Biochemist: This site poses a mixed problem. One helix of the target offers a greasy patch, Ala33, Leu36 and Leu37, but it is flanked by positive charge: Arg32, Arg40, Arg43, Lys72, Lys73 and Arg110. A binder has to bury the first and answer the second. The target is the protein component of ribonuclease P from Rhodobacterales, part of the enzyme that trims precursor tRNAs.
Target sequence: MTPPGMGGASGMPERSEASPAVSSCLTVLSKRADFLLAARARRQSAPAFTLQARRREEAPGGGIRIGFTCSKKVGNAVARNRAKRRLREIARAELPQHGRPGWDYVLIGRPDATATRPFEALRADLRRALDRLHADAP
The binder is a minibinder of three helices, and it starts here.
Starting design: RRKLTPAERREFARIYNRALREYMRRFGGGDADEADAEFEALALEEDEFDTVEEFLRDFLFFLSIFAAALAQ

Predicted complex (target, then binder):
Amino acid sequence: MTPPGMGGASGMPERSEASPAVSSCLTVLSKRADFLLAARARRQSAPAFTLQARRREEAPGGGIRIGFTCSKKVGNAVARNRAKRRLREIARAELPQHGRPGWDYVLIGRPDATATRPFEALRADLRRALDRLHADAP
Amino acid sequence: RRKLTPAERREFARIYNRALREYMRRFGGGDADEADAEFEALALEEDEFDTVEEFLRDFLFFLSIFAAALAQ
Repeated sequence: MTPPGMGGASGMPERSEASPAVSSCLTVLSKRADFLLAARARRQSAPAFTLQARRREEAPGGGIRIGFTCSKKVGNAVARNRAKRRLREIARAELPQHGRPGWDYVLIGRPDATATRPFEALRADLRRALDRLHADAP
Repeated sequence: RRKLTPAERREFARIYNRALREYMRRFGGGDADEADAEFEALALEEDEFDTVEEFLRDFLFFLSIFAAALAQ
């Protein structure tokens, strides 16, 4: 089980008594259209990635969805897959507590930094990016 | 439901990906590296669709998203 890296209440009210994301599974985005829409929506830059987020208007209910992309400058397929795996790990650690149901998120990897930044710093970056993105209002 | 030939797959991917690159250049909110990353993640692979109908459905849907972005 993931270590606590997560405060219950950070970024979301009333989490203390709720089950930790048991009612909302993370779904991985697979449709090109979802990425196209996220690309022109809200974003936050972090040292080792960019976070995009979009509220789904067509299906206001539902869980959290997450997608992953990487620049060619990250390297070959092995390097890009490693970067995506690290982004997937922080997403699984942070989105159940700090993401919002009904939203799509995309993490965009960066050369070198995504693969080399210490994991806990990368997690903290994502938590801060989510907090900032959602604090800027709906 | 006609199956695509290998030559058609290459040409359709080329056409789609040219439009996709332009979409990311124009409407992606990031810099050139981020636009490239988003393009690479979404680029159409030559073996992604088996039939002309599958390709047209996806491409027309993409173009509708492109058109909506132009209207903003």

Structural biologist: Every structure and every ranking we discuss is a computed prediction; none is a laboratory measurement. Each variant is compared with the baseline, meaning the best design so far.

Biochemist: Begin with Glu40→Leu, near the end of the binder's helix 2. What happens when that acid becomes greasy?

Structural biologist: It ranks far worse, so the starting design remains the baseline. There, the binder's Glu40 forms a salt bridge with the target's Lys72. With Leu40 the model finds no placement it trusts. The likely reason is charge: leucine cannot pair with a lysine.

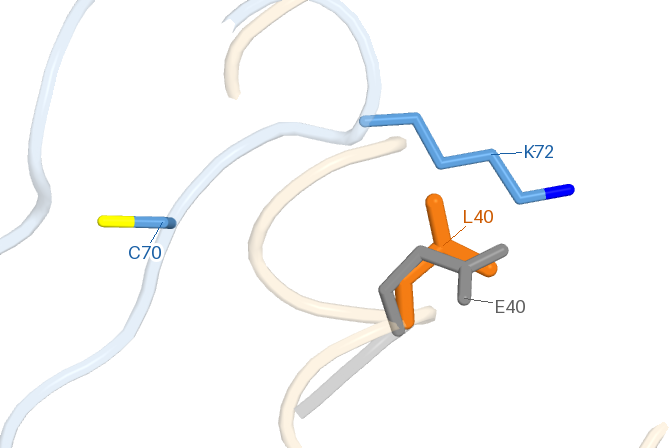
Close-up of Glu40→Leu with the target's Cys70 and Lys72; the old side chain is gray, the new one orange and the target's residues blue. Only one of the repeated predictions is pictured each time, with dashes for its possible hydrogen bonds; only those that persist from model to model count as bonds in the text.

Biochemist: Now Ala68→Pro, late in helix 3.

Structural biologist: This variant underperforms in silico, and the baseline stands. Ala68 only grazes the target's Arg40, and Pro68 has no lasting contact at all. The losses lie in helix 1, where Tyr16 no longer packs on the target's Arg32 and Tyr23 gives up both its packing and its hydrogen bond at Leu36. Proline fits poorly inside a helix, so a disturbed helix 3 is a plausible cause.

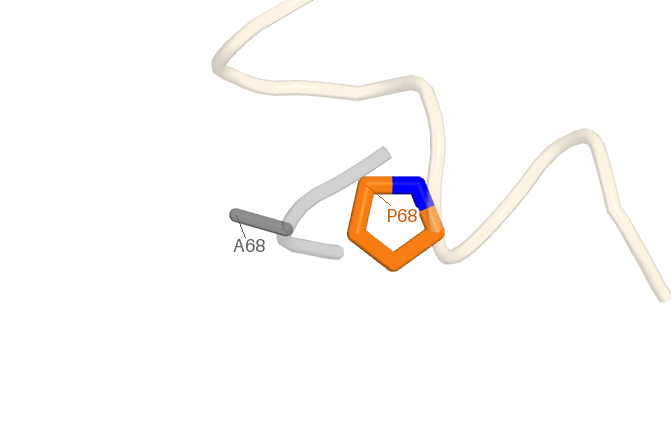
Close-up of Ala68→Pro; no target residue is close enough to be drawn.

Biochemist: What about Ala37→Glu, in the middle of helix 2?

Structural biologist: Predicted affinity rises, and Glu37 is carried forward. Ala37 merely packs on the target's Ser71, whereas Glu37 forms a salt bridge with the target's Arg110. Nearby, Asp36 gains a salt bridge with the target's Lys73, though Asp58 loses its own with Arg32. Added negative charge facing a basic surface probably helps.

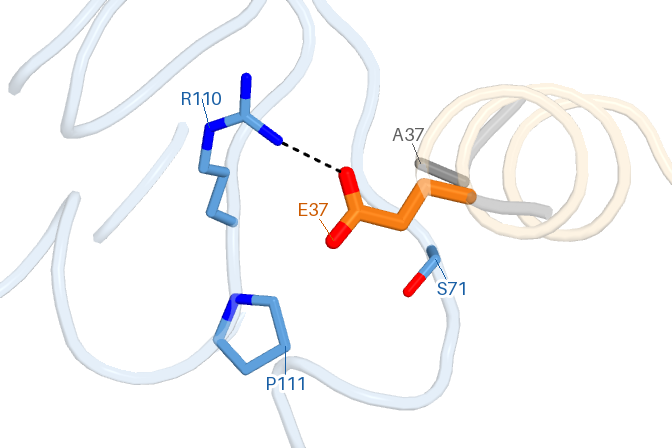
Close-up of Ala37→Glu with the target's Ser71, Arg110 and Pro111.

Biochemist: On that new baseline, try Glu38→Phe, one residue along.

Structural biologist: Far worse; the baseline is unchanged. Glu38 does three jobs: a salt bridge with the target's Arg43, a hydrogen bond to Gln52 and packing on Ile108. With Phe38 the model cannot settle on a pose. Phenylalanine could still offer grease, but not the charge or the hydrogen bond, which may be what matters.

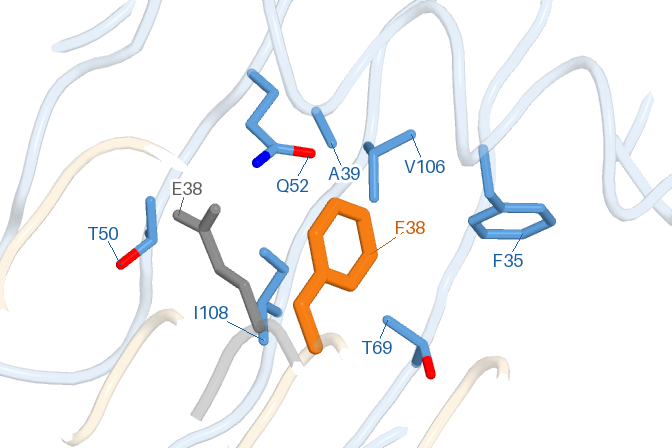
Close-up of Glu38→Phe with the target's Phe35, Ala39, Thr50, Gln52, Thr69, Val106 and Ile108.

Biochemist: Does Glu40→Leu fare any differently now that Glu37 is in place?

Structural biologist: No, it again ranks far worse and is not kept. In this baseline Glu40 packs on the target's Ser71, and with Leu40 the predicted pose is once more unreliable. The surroundings remain polar and basic, which probably still disfavors leucine.

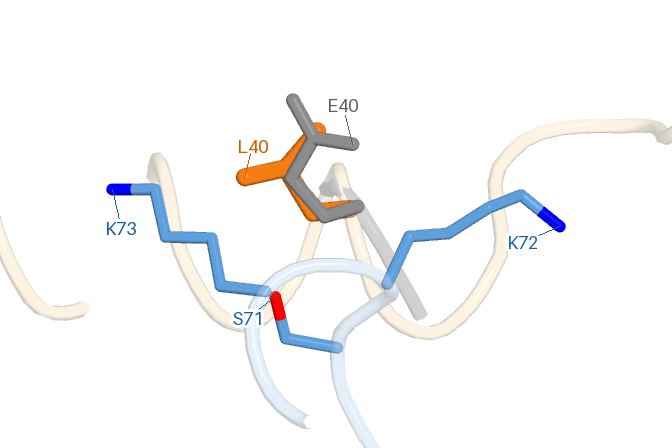
Close-up of Glu40→Leu with the target's Ser71, Lys72 and Lys73.

Biochemist: Next, a pair in helix 2: Glu37→Asp/Glu38→Leu.

Structural biologist: Predicted affinity falls sharply, so neither change stays. Asp37 trades the Arg110 salt bridge for packing on the target's Cys70, Ser71 and Lys72, and its side chain hydrogen-bonds to the backbone of the last two. Leu38 only brushes Gln52 and Thr69. The loss of charge at 38 is a likely contributor, but the pair can't be separated.

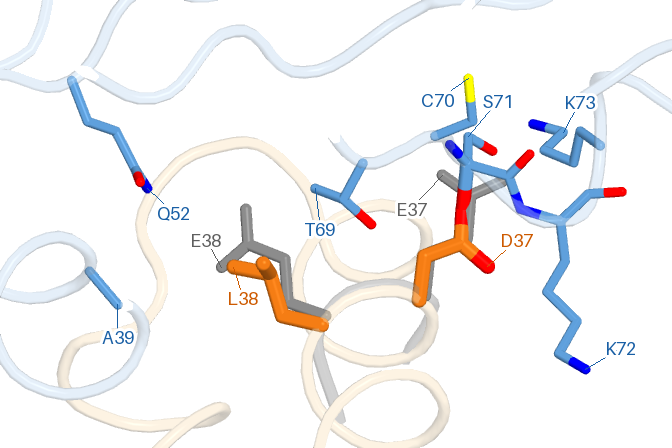
Close-up of Glu37→Asp/Glu38→Leu with the target's Ala39, Gln52, Thr69, Cys70, Ser71, Lys72 and Lys73.

Biochemist: And Tyr23→Lys/Glu38→Asp, which joins a change in helix 1 to one in helix 2?

Structural biologist: The variant ranks far worse, leaving the baseline as it was. Tyr23 packs on the target's Leu36 and Arg40 and hydrogen-bonds to the backbone of Leu36; Lys23 holds no steady contact. Asp38 keeps the Arg43 salt bridge and the Gln52 hydrogen bond but loses Ile108, perhaps because it is shorter. Which change costs more is unknown.

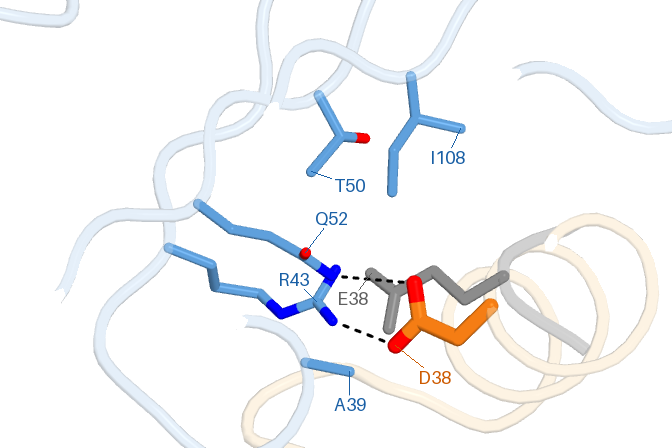
Close-up of Glu38→Asp with the target's Ala39, Arg43, Thr50, Gln52 and Ile108.

Biochemist: Then Glu37→Asp/Ala41→Asp, both in helix 2.

Structural biologist: Far worse again, and set aside. Asp37 swaps Arg110 for a salt bridge with the target's Lys73 and contacts with Ser71. Ala41 packs on Cys70; Asp41 packs on Thr69 instead, and its side chain hydrogen-bonds to the backbone of Cys70. Elsewhere, Tyr23 and Phe27 stop packing on the target's Arg40. The new polar contacts look reasonable, so they don't explain the size of the drop.

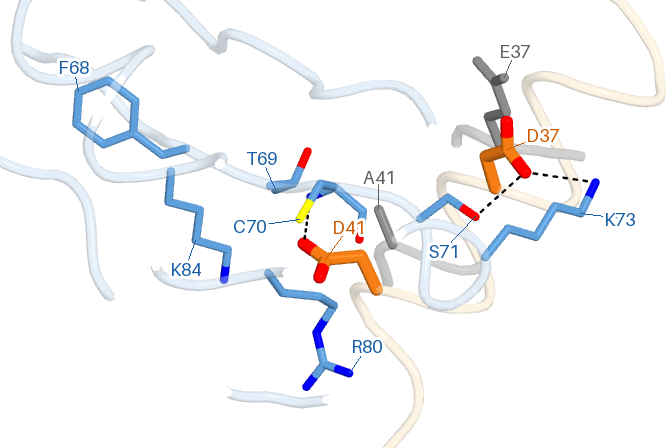
Close-up of Glu37→Asp/Ala41→Asp with the target's Phe68, Thr69, Cys70, Ser71, Lys73, Arg80 and Lys84.

Biochemist: Leu42→Val is a subtle one, at the end of helix 2. How does it do?

Structural biologist: It underperforms by a wide margin, and Leu42 stays. The backbone hydrogen bond to the target's Arg32 survives, but the side chain's packing moves from Phe35 to Leu36 and the whole pose shifts. Ile65 loses its packing on Ala33 and its backbone hydrogen bond to Arg40. Valine is smaller, and may fill this spot less well.

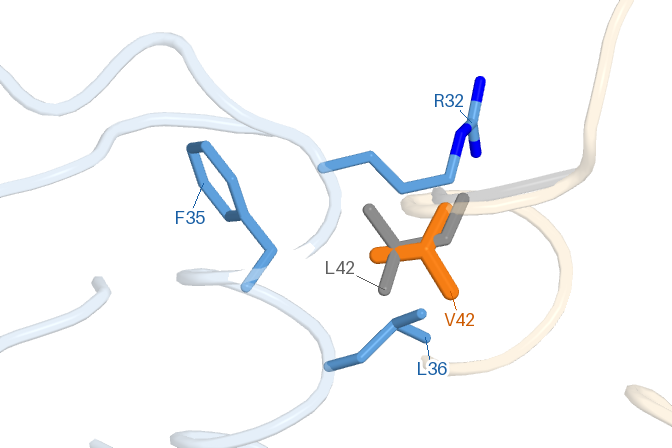
Close-up of Leu42→Val with the target's Arg32, Phe35 and Leu36.

Biochemist: Now Glu37→Ala/Ile65→Leu, spanning helices 2 and 3.

Structural biologist: Worse, so the baseline holds. Ala37 hardly meets the target's Ser71 and gives up the Arg110 salt bridge. Leu65 still packs on Leu36 and Leu37 but loses Ala33 and the backbone hydrogen bond to Arg40. Lost charge pairing is a reasonable suspect, though the two changes came together.

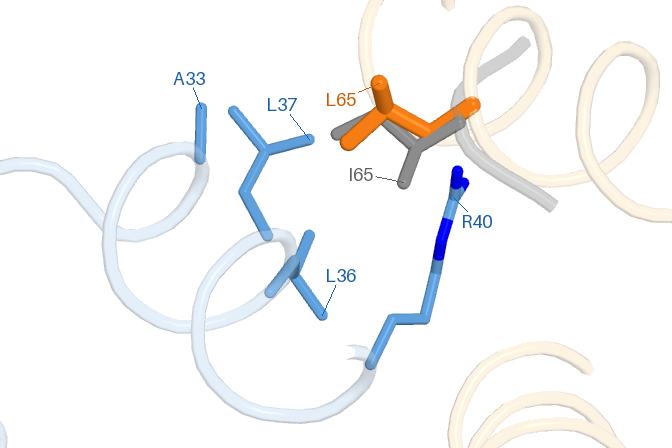
Close-up of Ile65→Leu with the target's Ala33, Leu36, Leu37 and Arg40.

Biochemist: Leu42→Val returns with a partner in helix 3: Leu42→Val/Ala69→Glu.

Structural biologist: Predicted affinity drops far below the baseline, which is kept. Val42 retains its backbone hydrogen bond to the target's Arg32 and packs on Phe35 and Leu36. Glu69 adds a salt bridge with Arg40 to the packing Ala69 already had. Those contacts don't account for the result. Val42 alone also ranks far worse, so the extra charge doesn't rescue it; what Glu69 does by itself is unknown.

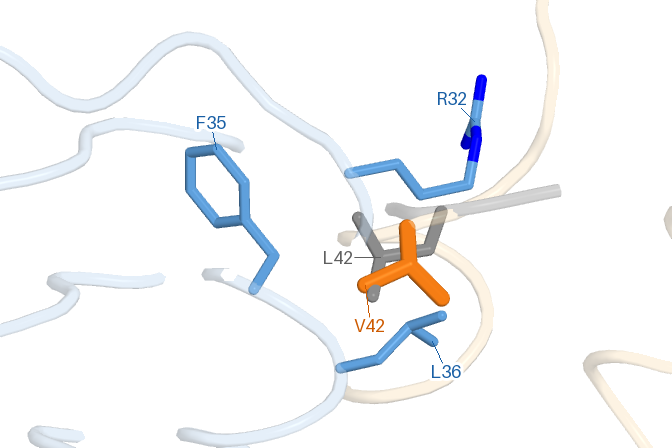
Close-up of Leu42→Val with the target's Arg32, Phe35 and Leu36.

Biochemist: Take Phe62→Leu, in helix 3, against the greasy patch.

Structural biologist: This one outperforms the baseline in silico, and Leu62 is carried forward. Both side chains pack on the target's Leu36. Phe61 gains contact with Leu36 too, while Ile65 loses Ala33 and Leu37, and Ala69 loses Arg40. The contacts don't explain the gain; they show only that an aromatic ring isn't required here.

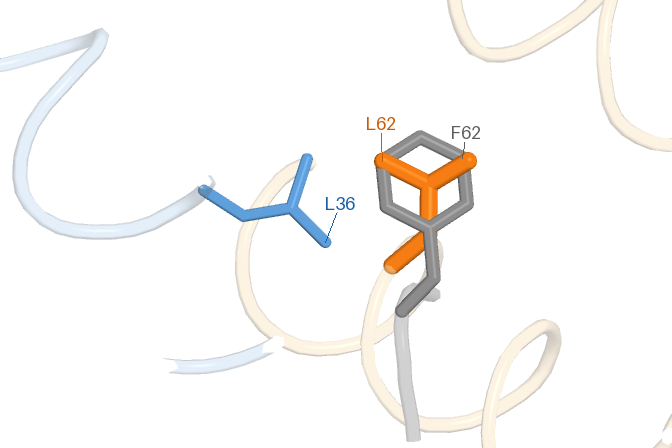
Close-up of Phe62→Leu with the target's Leu36.

Biochemist: With Leu62 in the baseline, what of Glu38→Phe/Glu40→Leu?

Structural biologist: Far worse, and dropped. Before the change, Glu38 pairs with the target's Arg43 and packs on Ile108, while Glu40 packs on Ser71 and Lys73 and makes a backbone hydrogen bond to Lys72. Afterward no pose is reliable. Removing two acids from a basic surface is the probable trouble, and each change ranks far worse alone in earlier baselines.

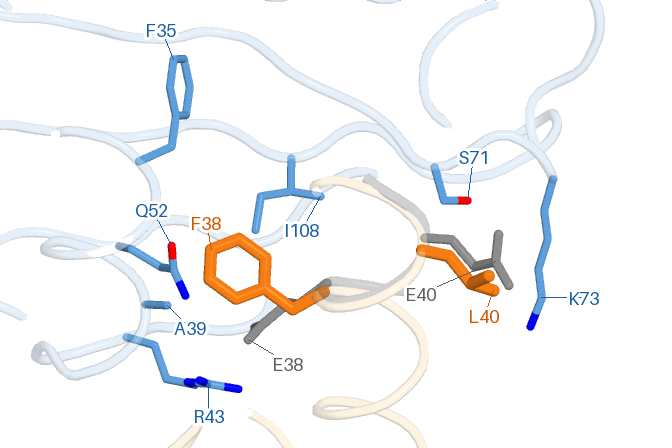
Close-up of Glu38→Phe/Glu40→Leu with the target's Phe35, Ala39, Arg43, Gln52, Ser71, Lys73 and Ile108.

Biochemist: Another helix 2 pair: Glu37→Ala/Ala41→Ile.

Structural biologist: It ranks far below the baseline, which doesn't move. Ala37 again loses Arg110. Ile41 still packs on the target's Thr69 and Cys70 but no longer makes a backbone hydrogen bond to Thr69, and Leu62 comes away from Leu36. Isoleucine's bulk may be hard to fit, but neither change can be blamed alone.

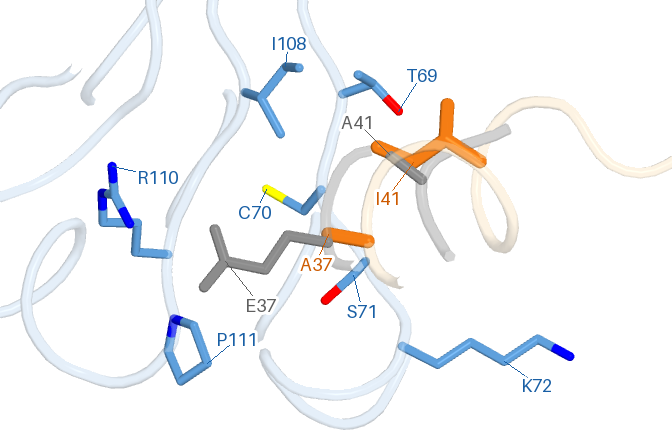
Close-up of Glu37→Ala/Ala41→Ile with the target's Thr69, Cys70, Ser71, Lys72, Ile108, Arg110 and Pro111.

Biochemist: Phe61→Lys puts a positive charge in helix 3, facing a basic target. What is predicted?

Structural biologist: The variant ranks better, and Lys61 joins the baseline. Phe61 packs on the target's Ala33, Leu36 and Leu37; Lys61 just skims Ala33. In exchange, Tyr23 packs on Leu36, and Ile65 on Ala33 and Leu37. Perhaps those neighbors cover the greasy patch well enough without a large aromatic at 61.

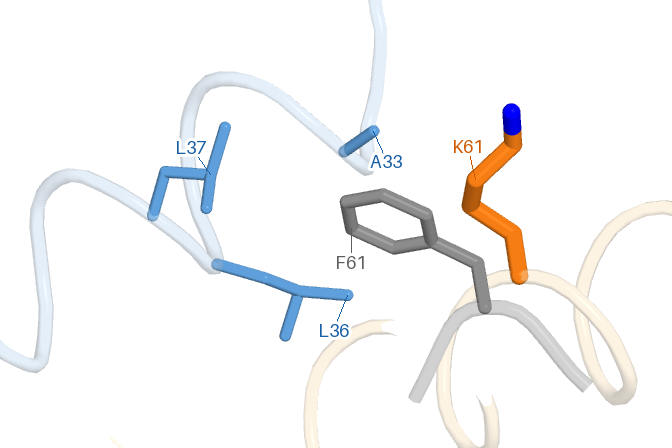
Close-up of Phe61→Lys with the target's Ala33, Leu36 and Leu37.

Biochemist: And Glu37→Leu/Glu40→Asp, back in helix 2?

Structural biologist: Predicted affinity rises, and both changes are kept. Leu37 gives up the Arg110 salt bridge and packs on the target's Ser71, Lys73 and Pro111. Asp40 loses its salt bridge with Lys73 but keeps Ser71, and its side chain hydrogen-bonds to the backbone of Lys72. Leucine's greasy contact may repay the lost charge, since Glu34 still pairs with Arg110. The pair shares the credit.

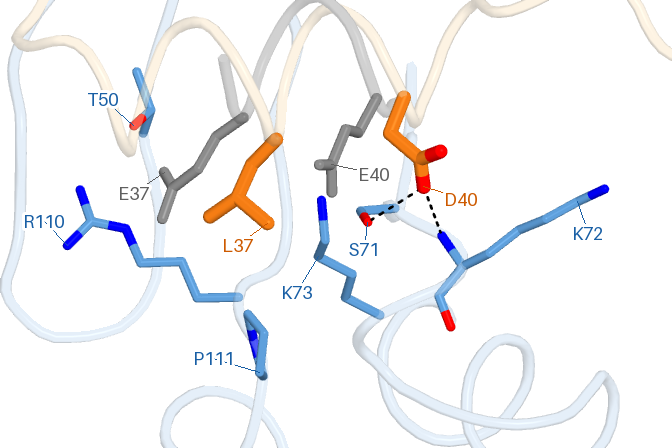
Close-up of Glu37→Leu/Glu40→Asp with the target's Thr50, Ser71, Lys72, Lys73, Arg110 and Pro111.

Biochemist: So which design ends up on top?

Structural biologist: This last one, carrying Leu37, Asp40, Lys61 and Leu62. It ranks far better than the starting design, with a confident predicted interface.
Final design: RRKLTPAERREFARIYNRALREYMRRFGGGDADEADLEFDALALEEDEFDTVEEFLRDFLKLLSIFAAALAQ

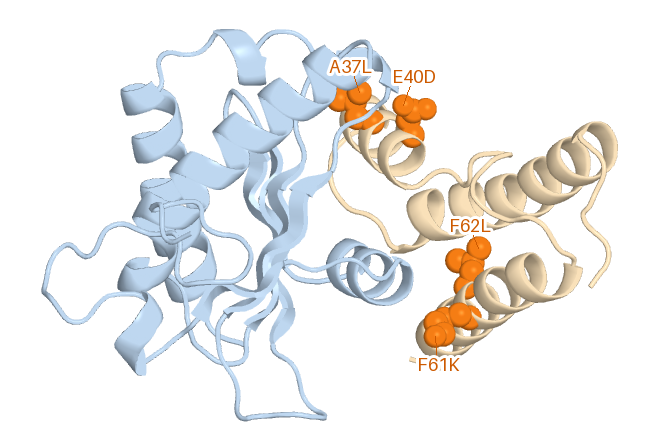
The whole final complex, with the target pale blue, the binder pale orange and the side chains that differ from the start shown as orange spheres.

Biochemist: What, then, does this target want from a binder?

Structural biologist: The predictions favor acids along helix 2. Position 38 wants glutamate, facing Arg43, Gln52 and Ile108: phenylalanine fails alone, and leucine and aspartate fail in pairs. Position 40 wants an acid near Ser71 and Lys72; leucine fails every time, while aspartate is known only from a successful pair. Position 37 is more flexible. Glutamate beats alanine, and leucine does well alongside Asp40, but aspartate and a return to alanine appear only in losing pairs.

For the greasy patch, the predictions favor leucine at 42, not valine, and leucine over phenylalanine at 62. Position 61 prefers lysine to phenylalanine, so more aromatic surface isn't automatically better. Tyr23 and Ile65 look worth keeping, as does a small Ala41, though their replacements were tested only in pairs. Finally, avoid proline at 68, within helix 3.